# Antibody substitutions at an acidic, aromatic site on a DUF1877 protein

This site on a DUF1877 family protein from Paenibacillus mixes acidic side chains with aromatic rings and exposed loop backbone. A binder has to cover the nonpolar surface while replacing the hydrogen bonds that polar groups lose when water is displaced. The binder here is an antibody Fv. Nothing is measured in an assay: all structures and effects on binding are model predictions.

Target sequence: MKIYRLDELEGSCYIEVLPGPYRNRCWNVDSIYMDEETFGYLESAVEKEYEPYDHYAFNELDAERWRRIVNRLEETLIFLKGRPQAEELKEHIGFIFTSSETDFIEALEENMDQLIRLMQEFVDWIAFQLQNHKVISILGI

Starting Fv: VH: QVQLVQSGAEVKKPGASVKVSCKAFGYTFTKHALHWVRQAPGQGLEWVGWIAPGFGVTNYAQKFQGRVTMTRDTSISTAYMELSRLRSDDTAVYYCARPGYRKTIFGIWGQGTMVTVSS VL: DIQMTQSPSSVSASVGDRVTIACRASESIKKALNWYQQRPGKAPQLLIYAAKDLASGVPSRFSGSGSGTDFTLTINSLQPEDFATYYCQQRYKFEYTFGGGTKLEIK

In silico complex, binder last:
């Protein structure tokens, strides 16, 4: 479970998070990347603040939506740090595949620790990018 | 309902070009990538490439690089695949496909277009 | 390119049988493996994605397993409509590649 930069990618099936609007290309050097299962844990927060969001599409979200998404992710961070039971997870995080939930629960404590670190890193990166950008795009393939 | 409808069968001679169309219904055409896959008679499936219709970004399989061109007309929600310098081994059914509704992958296929290359 | 090797190339079986189809990738594709069913004269249809997740409307007699390089499709209690050709496909990196197919025939 990791946030990647362009030079770290080993495959092609990543969600790209691009500072600014879509630039007529994917694989931008200033973007961050997550595999779709990892980004899937964050998608519930995105979908709740941007109803037109689509995992397999190019999405441009403005700074106001991103602030609301960050607020939701910060609430989810507090929840996860409280060490919830597996049954409570679905109300707070998303699972892109049915198997994603099963696999997460099989190593619950380790996966929860990794997700807390990932989500904090993502929130911090978004907050930094919003200082210089009015839009941050999510590019699916 | 989401649907992909392809153009009709084509018969071509070696050295010619073919252009197959794929018209999209029931979704925002510019928001989803569209893939092309072919199948020679009695053979398996082969990925040809994809197009992101909103901006026209393409990626082609190496085997087809230099012979395939994927385009679209967003005003009529239609994608095209053109294959040039046809050979007899390009005889195949050509499918367009996209990721399925919401979180499924390649869940939506066109009906296929038979392209026959013969002398 | 990631090569996908599918076995067997064909299998004969009776209604009610359990059938297992194997797919091997030339390098790790983690769980980025799809299975398709293709009936004669029809377009392929997505059966399983992410190695083991059933597509919408797929009966529970179908199951997928595996990760890394070795994957399996299992059909429990074979039905008449299951006689088709089955393809695996890796979605880990471009170019997407398919297995050679397994034709399931009625005995």
């Amino acid at each position: 479970m990791k946030i990647y930069r362009l030079d770290e990618l080993e495959g092609s099936c990543y969600i790209e998070v691009l500072p600014g609007p879509y630039r007529n290309r994917c694989w931008n050097v200033d973007s961050i990347y997550m595999d779709e299962e990892t980004f899937g844990y964050l998608e519930s927060a995105v979908e709740k603040e941007y109803e037109p969001y689509d995992h397999y599409a190019f999405n441009e979200l403005d700074a106001e939506r991103w602030r609301r998404i960050v607020n939701r992710l910060e609430e989810t961070l507090i929840f996860l740090k409280g060490r919830p039971q597996a049954e409570e997870l679905k109300e707070h995080i998303g699972f892109i595949f049915t198997s994603s939930e099963t696999d997460f629960i099989e190593a619950l404590e380790e996966n929860m620790d990794q997700l807390i670190r990932l989500m904090q890193e993502f929130v911090d990166w978004i907050a930094f990018q919003l200082q210089n950008h009015k839009v941050i795009s999510i590019l699916g393939i | 309902q989401v649907q992909l409808v392809q153009s009709g069968a084509e018969v071509k001679k070696p050295g010619a070009s073919v252009k197959v169309s794929c018209k999209a219904f029931g979704y925002t055409f510019t928001k989803h990538a569209l893939h092309w896959v072919r199948q020679a008679p009695g053979q398996g499936l082969e990925w040809v490439g994809w197009i992101a219709p909103g901006f026209g970004v393409t990626n082609y399989a190496q085997k087809f690089q230099g012979r395939v061109t994927m385009t679209r007309d967003t005003s009529i929600s239609t994608a095209y695949m053109e294959l040039s310098r046809l050979r007899s081994d390009d005889t195949a059914v050509y499918y367009c496909a996209r990721p399925g509704y919401r979180k499924t992958i390649f869940g939506i296929w066109g009906q296929g277009t038979m392209v026959t290359v013969s002398s | 390119d990631i090569q996908m090797t599918q076995s067997p190339s064909s299998v004969s079986a009776s209604v009610g049988d359990r059938v297992t189809i194997a797919c091997r990738a030339s390098e790790s594709i983690k769980k980025a493996l799809n299975w398709y069913q293709q009936r004669p004269g029809k377009a392929p249809q997505l059966l399983i994605y992410a190695a083991k997740d059933l597509a919408s409307g797929v009966p529970s007699r179908f199951s997928g397993s595996g990760s890394g390089t070795d994957f399996t499709l299992t059909i429990n209690s074979l039905q008449p409509e299951d006689f088709a050709t089955y393809y695996c496909q890796q979605r880990y990196k471009f170019e997407y590649t398919f297995g050679g197919g397994t034709k399931l025939e009625i005995k």

Numbering is sequential along each chain and follows no antibody scheme. Each trial modifies the incumbent, the best design so far, and is compared with it.

## Trial 1: light-chain p.Lys93Thr

With p.Lys93Thr in CDR-L3, predicted affinity decreases, so the starting design stays. Lysine rests against target Gly11. The shorter, branched threonine cannot be placed reliably, so its contacts offer no explanation.

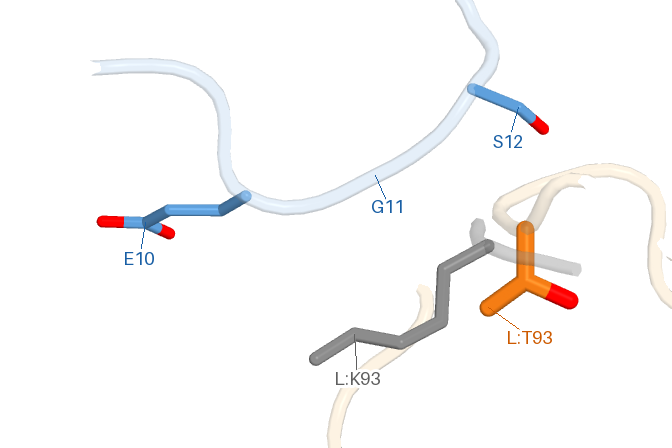
Light-chain p.Lys93Thr near target Glu10, Gly11 and Ser12, with the old side chain gray, the new one orange and target residues blue. Dashes in these pictures mark polar contacts in a single prediction; only those that persist from model to model count as bonds in the text.

## Trial 2: heavy-chain p.His32Tyr and p.Ala33Ile

The CDR-H1 pair p.His32Tyr and p.Ala33Ile ranks higher and becomes the incumbent. Tyrosine keeps histidine's hydrogen bond to target Asp54 and adds packing against Asp54, Tyr56 and Ala57. Alanine has no steady contact, whereas isoleucine reaches target Phe58 and Ile141. Both larger side chains plausibly bury more surface, but this trial cannot divide the credit.

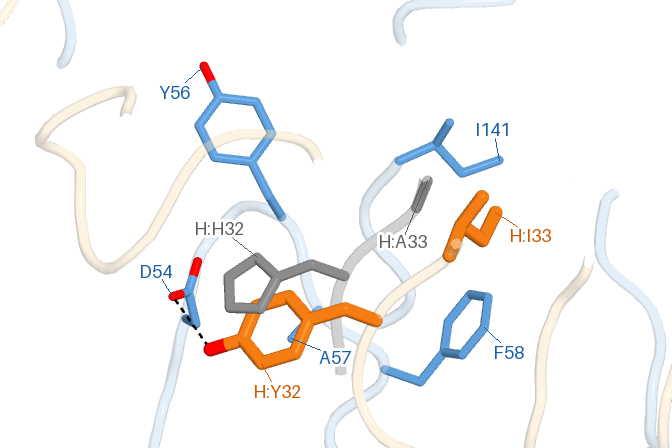
Heavy-chain p.His32Tyr and p.Ala33Ile with target Asp54, Tyr56, Ala57, Phe58 and Ile141.

## Trial 3: heavy-chain p.Lys31Asn

Predicted affinity is about the same after p.Lys31Asn in CDR-H1, and lysine stays. Asparagine gives up lysine's packing on target Ala57 and its hydrogen bond to the target Pro52 backbone, but keeps the backbone-to-backbone bond with target Phe58. That bond needs no particular side chain, which may explain the tolerance.

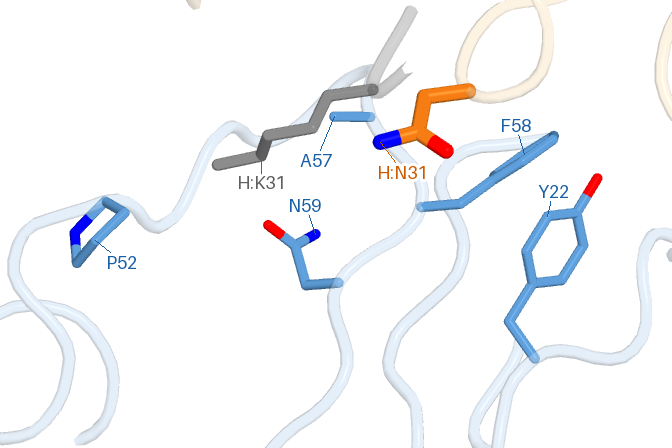
Heavy-chain p.Lys31Asn beside target Pro52, Ala57 and Phe58.

## Trial 4: light-chain p.Asp53Leu

The CDR-L2 substitution p.Asp53Leu ranks far lower and is dropped. Aspartate lies against target Phe97 and Thr98 and hydrogen-bonds to the Thr98 backbone. Leucine has a similar shape, but its side chain cannot accept that bond. This is a possible cause, although the variant's modelled position is uncertain.

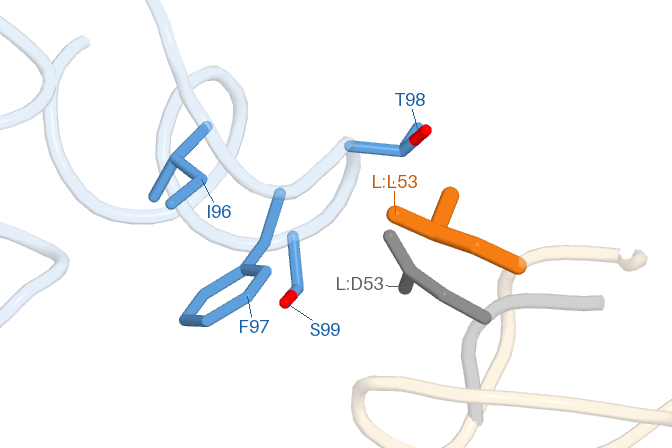
Light-chain p.Asp53Leu beside target Ile96, Phe97, Thr98 and Ser99.

## Trial 5: light-chain p.Asp53Arg

With p.Asp53Arg, predicted affinity is far lower, and aspartate remains. The model settles on no reliable arrangement for arginine, which is long, positive and a hydrogen-bond donor. Together with leucine, it suggests that the backbone at target Thr98 suits a compact acceptor.

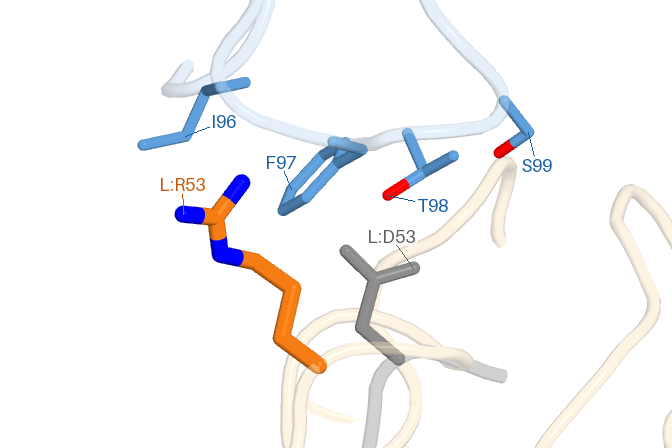
Light-chain p.Asp53Arg with target Ile96 through Ser99.

## Trial 6: heavy-chain p.Tyr101Ser

In CDR-H3, p.Tyr101Ser leaves predicted affinity essentially unchanged and is not kept. Tyrosine has no steady partner in this incumbent, and serine only grazes target Asp54, so the ring seems dispensable here. Nearby, heavy-chain Arg102 gains a salt bridge to target Glu43, while heavy-chain Ile105 loses contact with target Tyr56.

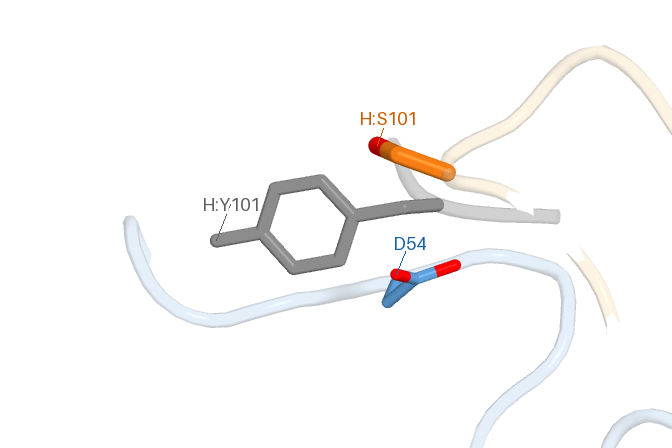
Heavy-chain p.Tyr101Ser near target Asp54.

## Trial 7: heavy-chain p.Tyr32His and p.Ile33Pro

Combining p.Tyr32His and p.Ile33Pro in CDR-H1 gives a design that ranks lower, so the incumbent stands. Histidine holds the hydrogen bond to target Asp54 without tyrosine's packing. Proline meets target Tyr56 instead of Phe58 and Ile141, and heavy-chain Lys31 loses its backbone bond to target Phe58. Reduced packing or proline's constraint on the loop could be responsible.

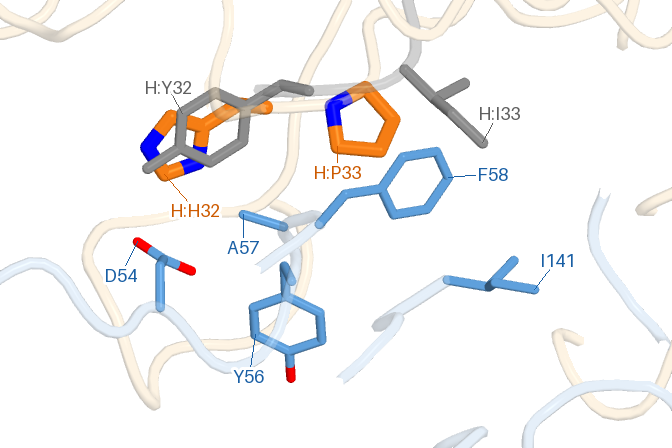
Heavy-chain p.Tyr32His and p.Ile33Pro with target Asp54, Tyr56, Ala57, Phe58 and Ile141.

## Trial 8: heavy-chain p.Val57Thr

The CDR-H2 variant p.Val57Thr ranks about level with the incumbent, and valine is retained. Valine sits against target Asn24, while the similarly sized but more polar threonine just brushes target Asn24 and Arg25. This contact appears to contribute little.

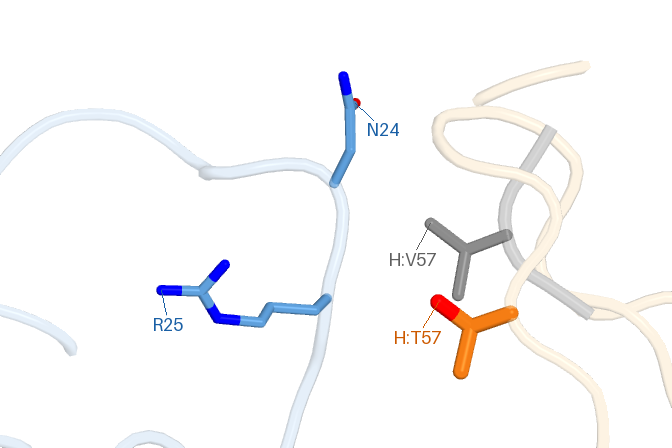
Heavy-chain p.Val57Thr near target Asn24 and Arg25.

## Trial 9: light-chain p.Lys31Tyr

Predicted affinity holds roughly steady with p.Lys31Tyr in CDR-L1, which is not adopted. Lysine forms salt bridges with target Glu37 and Asp103, hydrogen-bonds to Ser99 and touches Phe97. Tyrosine simply packs against target Glu37 and Phe97. Its ring may compensate, or the salt bridges may be worth little once the cost of removing water from the charges is paid.

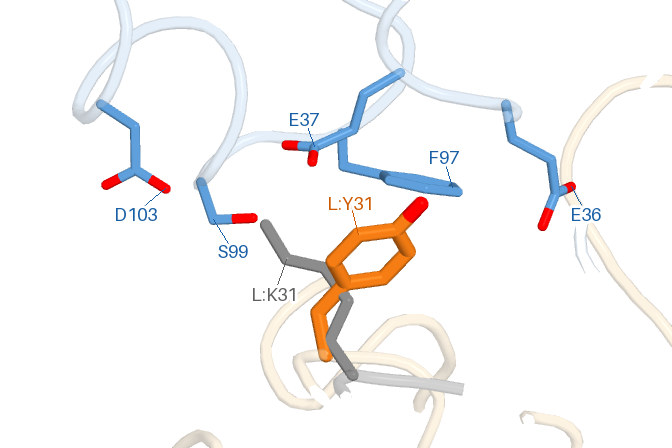
Light-chain p.Lys31Tyr with target Glu37, Phe97, Ser99 and Asp103.

## Trial 10: heavy-chain p.Ala52Ile

Predicted affinity increases with p.Ala52Ile in CDR-H2, and the substitution is carried forward. Alanine touches only target Phe58, while isoleucine spans target Cys26 and Phe58, probably filling spare nonpolar space. Heavy-chain Trp50 also gains packing on target Trp27, and heavy-chain Phe55 gains a backbone bond to target Asn24. These gains seem to outweigh the losses, which include the contacts of heavy-chain Ile33 and light-chain Phe94 with target Ile141.

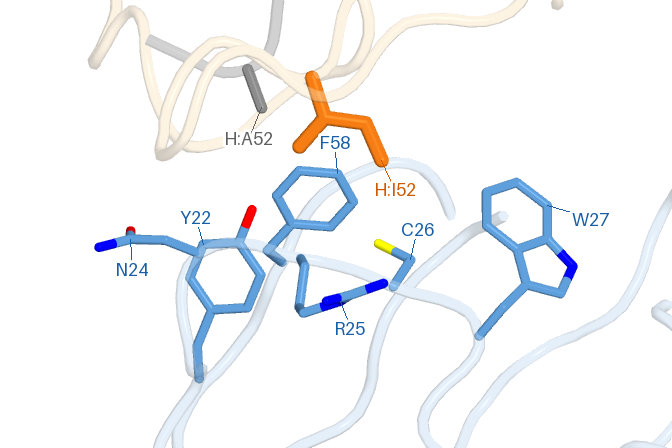
Heavy-chain p.Ala52Ile among target Asn24, Cys26, Trp27 and Phe58.

## Trial 11: heavy-chain p.Lys31Asn

On the new incumbent, p.Lys31Asn makes no clear difference to predicted affinity, so lysine stays. Both residues now contact the target only through the backbone bond to its Phe58, consistent with a mainly backbone role for this position.

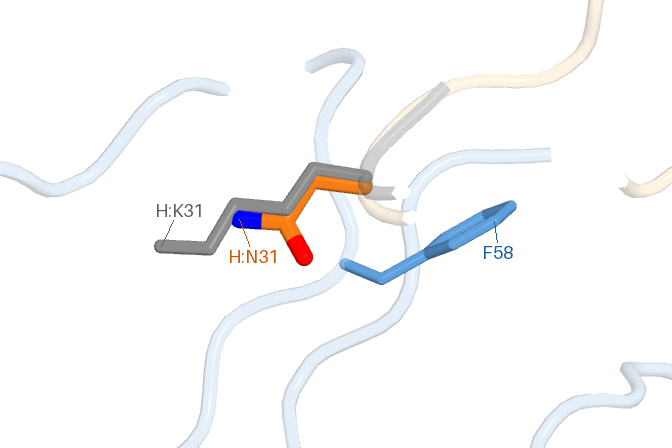
Heavy-chain p.Lys31Asn beside target Phe58.

## Trial 12: heavy-chain p.Tyr32His

Made alone, the reversion p.Tyr32His ranks far lower and is discarded. Histidine still bonds to and touches target Asp54, but loses target Tyr56 and Ala57. CDR-H2 also loses its packing on target Cys26 and its backbone bond to target Asn24. This trial isolates tyrosine's value in the incumbent, and suggests that its larger ring both covers the target and supports the neighboring loop.

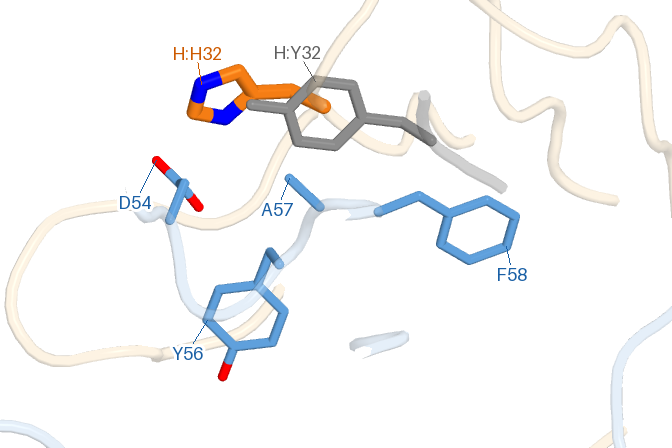
Heavy-chain p.Tyr32His with target Asp54, Tyr56, Ala57 and Phe58.

## Trial 13: heavy-chain p.Phe55Tyr

Predicted affinity is lower for p.Phe55Tyr in CDR-H2, and the incumbent is unchanged. Tyrosine keeps phenylalanine's backbone bond and packing with target Asn24 and also reaches Arg25. However, CDR-H3 loses contacts with target Glu47, Asp54 and Ile96. The added hydroxyl may shift the fit at a cost elsewhere.

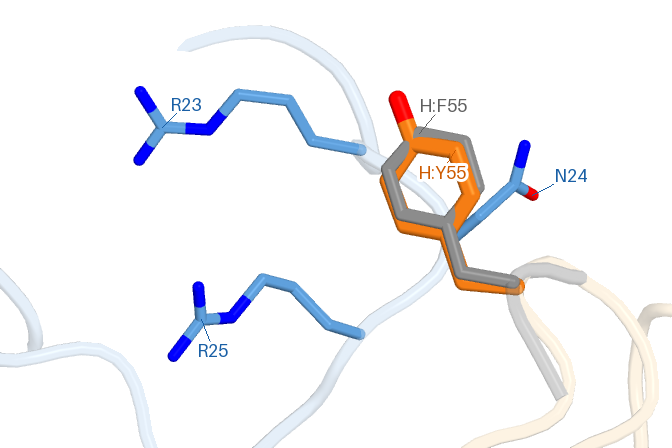
Heavy-chain p.Phe55Tyr near target Arg23, Asn24 and Arg25.

## Trial 14: heavy-chain p.Ile105Ala

The CDR-H3 substitution p.Ile105Ala ranks about the same and is not carried forward. In this background, either residue only skims target Tyr56, so shortening the side chain probably sacrifices little.

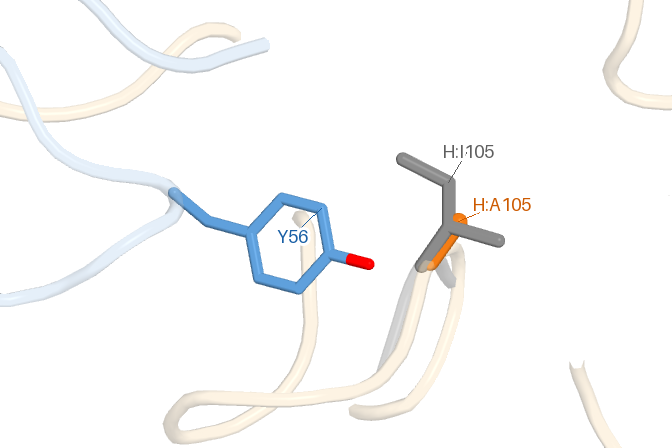
Heavy-chain p.Ile105Ala near target Tyr56.

## Trial 15: heavy-chain p.Lys31Ile

After p.Lys31Ile in CDR-H1, predicted affinity decreases, and lysine is kept. Isoleucine preserves the backbone bond to target Phe58 and adds packing on Ala57, but backbone bonds to target Asn24 and Ser12 disappear elsewhere. Since asparagine is tolerated, lost charge is an unlikely cause. A nonpolar side chain that branches close to the backbone may suit this loop poorly.

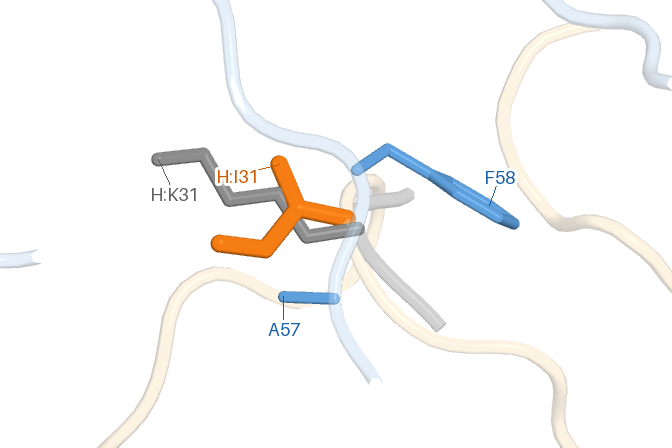
Heavy-chain p.Lys31Ile beside target Ala57 and Phe58.

## Trial 16: light-chain p.Asp53Val and p.Phe94Ser

With p.Asp53Val in CDR-L2 and p.Phe94Ser in CDR-L3, predicted affinity is far lower, and neither is kept. In the incumbent, aspartate hydrogen-bonds to both the backbone and side chain of target Thr98, and phenylalanine lies against target Ser12 and Trp27. Neither replacement can be positioned with confidence. The earlier light-chain Asp53 variants suggest that losing aspartate could suffice, but serine's effect remains unknown.

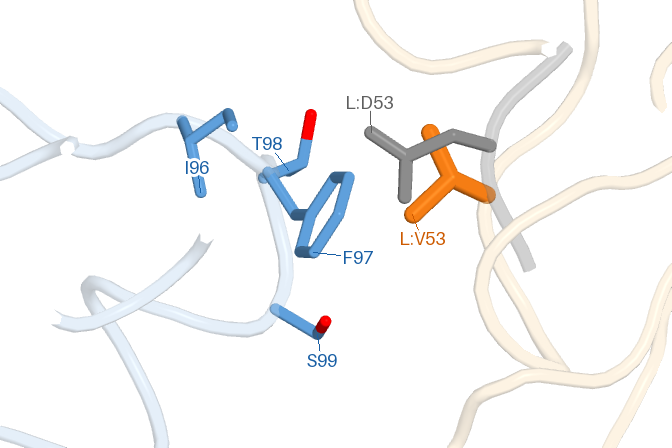
Light-chain p.Asp53Val with target Ile96, Phe97, Thr98 and Ser99.

## Trial 17: heavy-chain p.Phe55Gly

Predicted affinity is higher with p.Phe55Gly in CDR-H2, making this design the incumbent. Glycine loses the ring's packing on target Asn24 but keeps the backbone bond. No new contact explains the gain. With tyrosine ranking below phenylalanine and glycine above it, one inference is that less bulk or a freer backbone lets the loop sit with less strain.

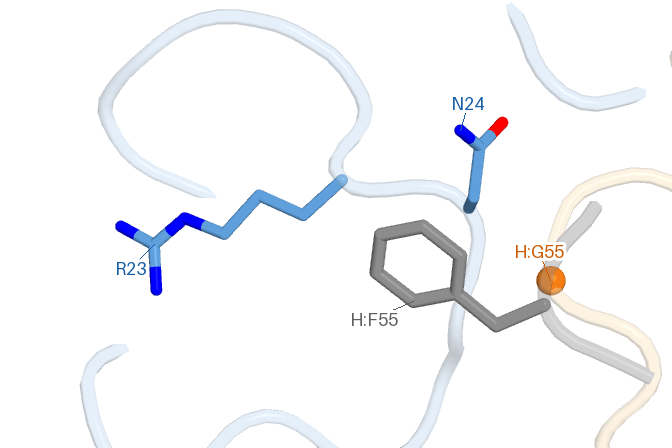
Heavy-chain p.Phe55Gly near target Arg23 and Asn24.

## Heavy-chain p.His32Tyr, p.Ala33Ile, p.Ala52Ile and p.Phe55Gly together

The best design overall carries these four substitutions and the original light chain. It ranks far higher than the start, and its interface is predicted with confidence.

Final Fv: VH: QVQLVQSGAEVKKPGASVKVSCKAFGYTFTKYILHWVRQAPGQGLEWVGWIIPGGGVTNYAQKFQGRVTMTRDTSISTAYMELSRLRSDDTAVYYCARPGYRKTIFGIWGQGTMVTVSS VL: DIQMTQSPSSVSASVGDRVTIACRASESIKKALNWYQQRPGKAPQLLIYAAKDLASGVPSRFSGSGSGTDFTLTINSLQPEDFATYYCQQRYKFEYTFGGGTKLEIK

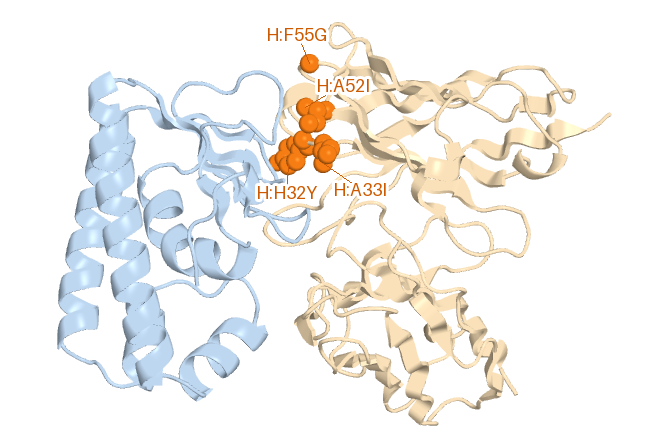
The final complex, with the target pale blue, the binder pale orange and the side chains that differ from the start as orange spheres.

On the heavy chain, the predictions favor tyrosine at position 32, bonding to target Asp54 and covering Tyr56 and Ala57, and a larger aliphatic residue, isoleucine, at 52 against target Cys26 and Phe58. Heavy-chain Ile33 is retained but never tested alone. Heavy-chain positions 31 and 55 bond through their backbones, with polar lysine or asparagine favored at 31 and glycine at 55.

On the light chain, the predictions favor keeping Asp53 as a compact acceptor for target Thr98 and, with less structural support, Lys93 beside target Gly11. Light-chain Tyr49 and Ala50 cover target Phe97, and light-chain Arg91 pairs with target Glu36, though none of these three is varied. Heavy-chain positions 57, 101 and 105 and light-chain position 31 tolerate the one replacement tried at each.

The predictions argue against nonpolar or positive residues at light-chain 53, histidine at heavy-chain 32, isoleucine at heavy-chain 31 and added bulk at heavy-chain 55.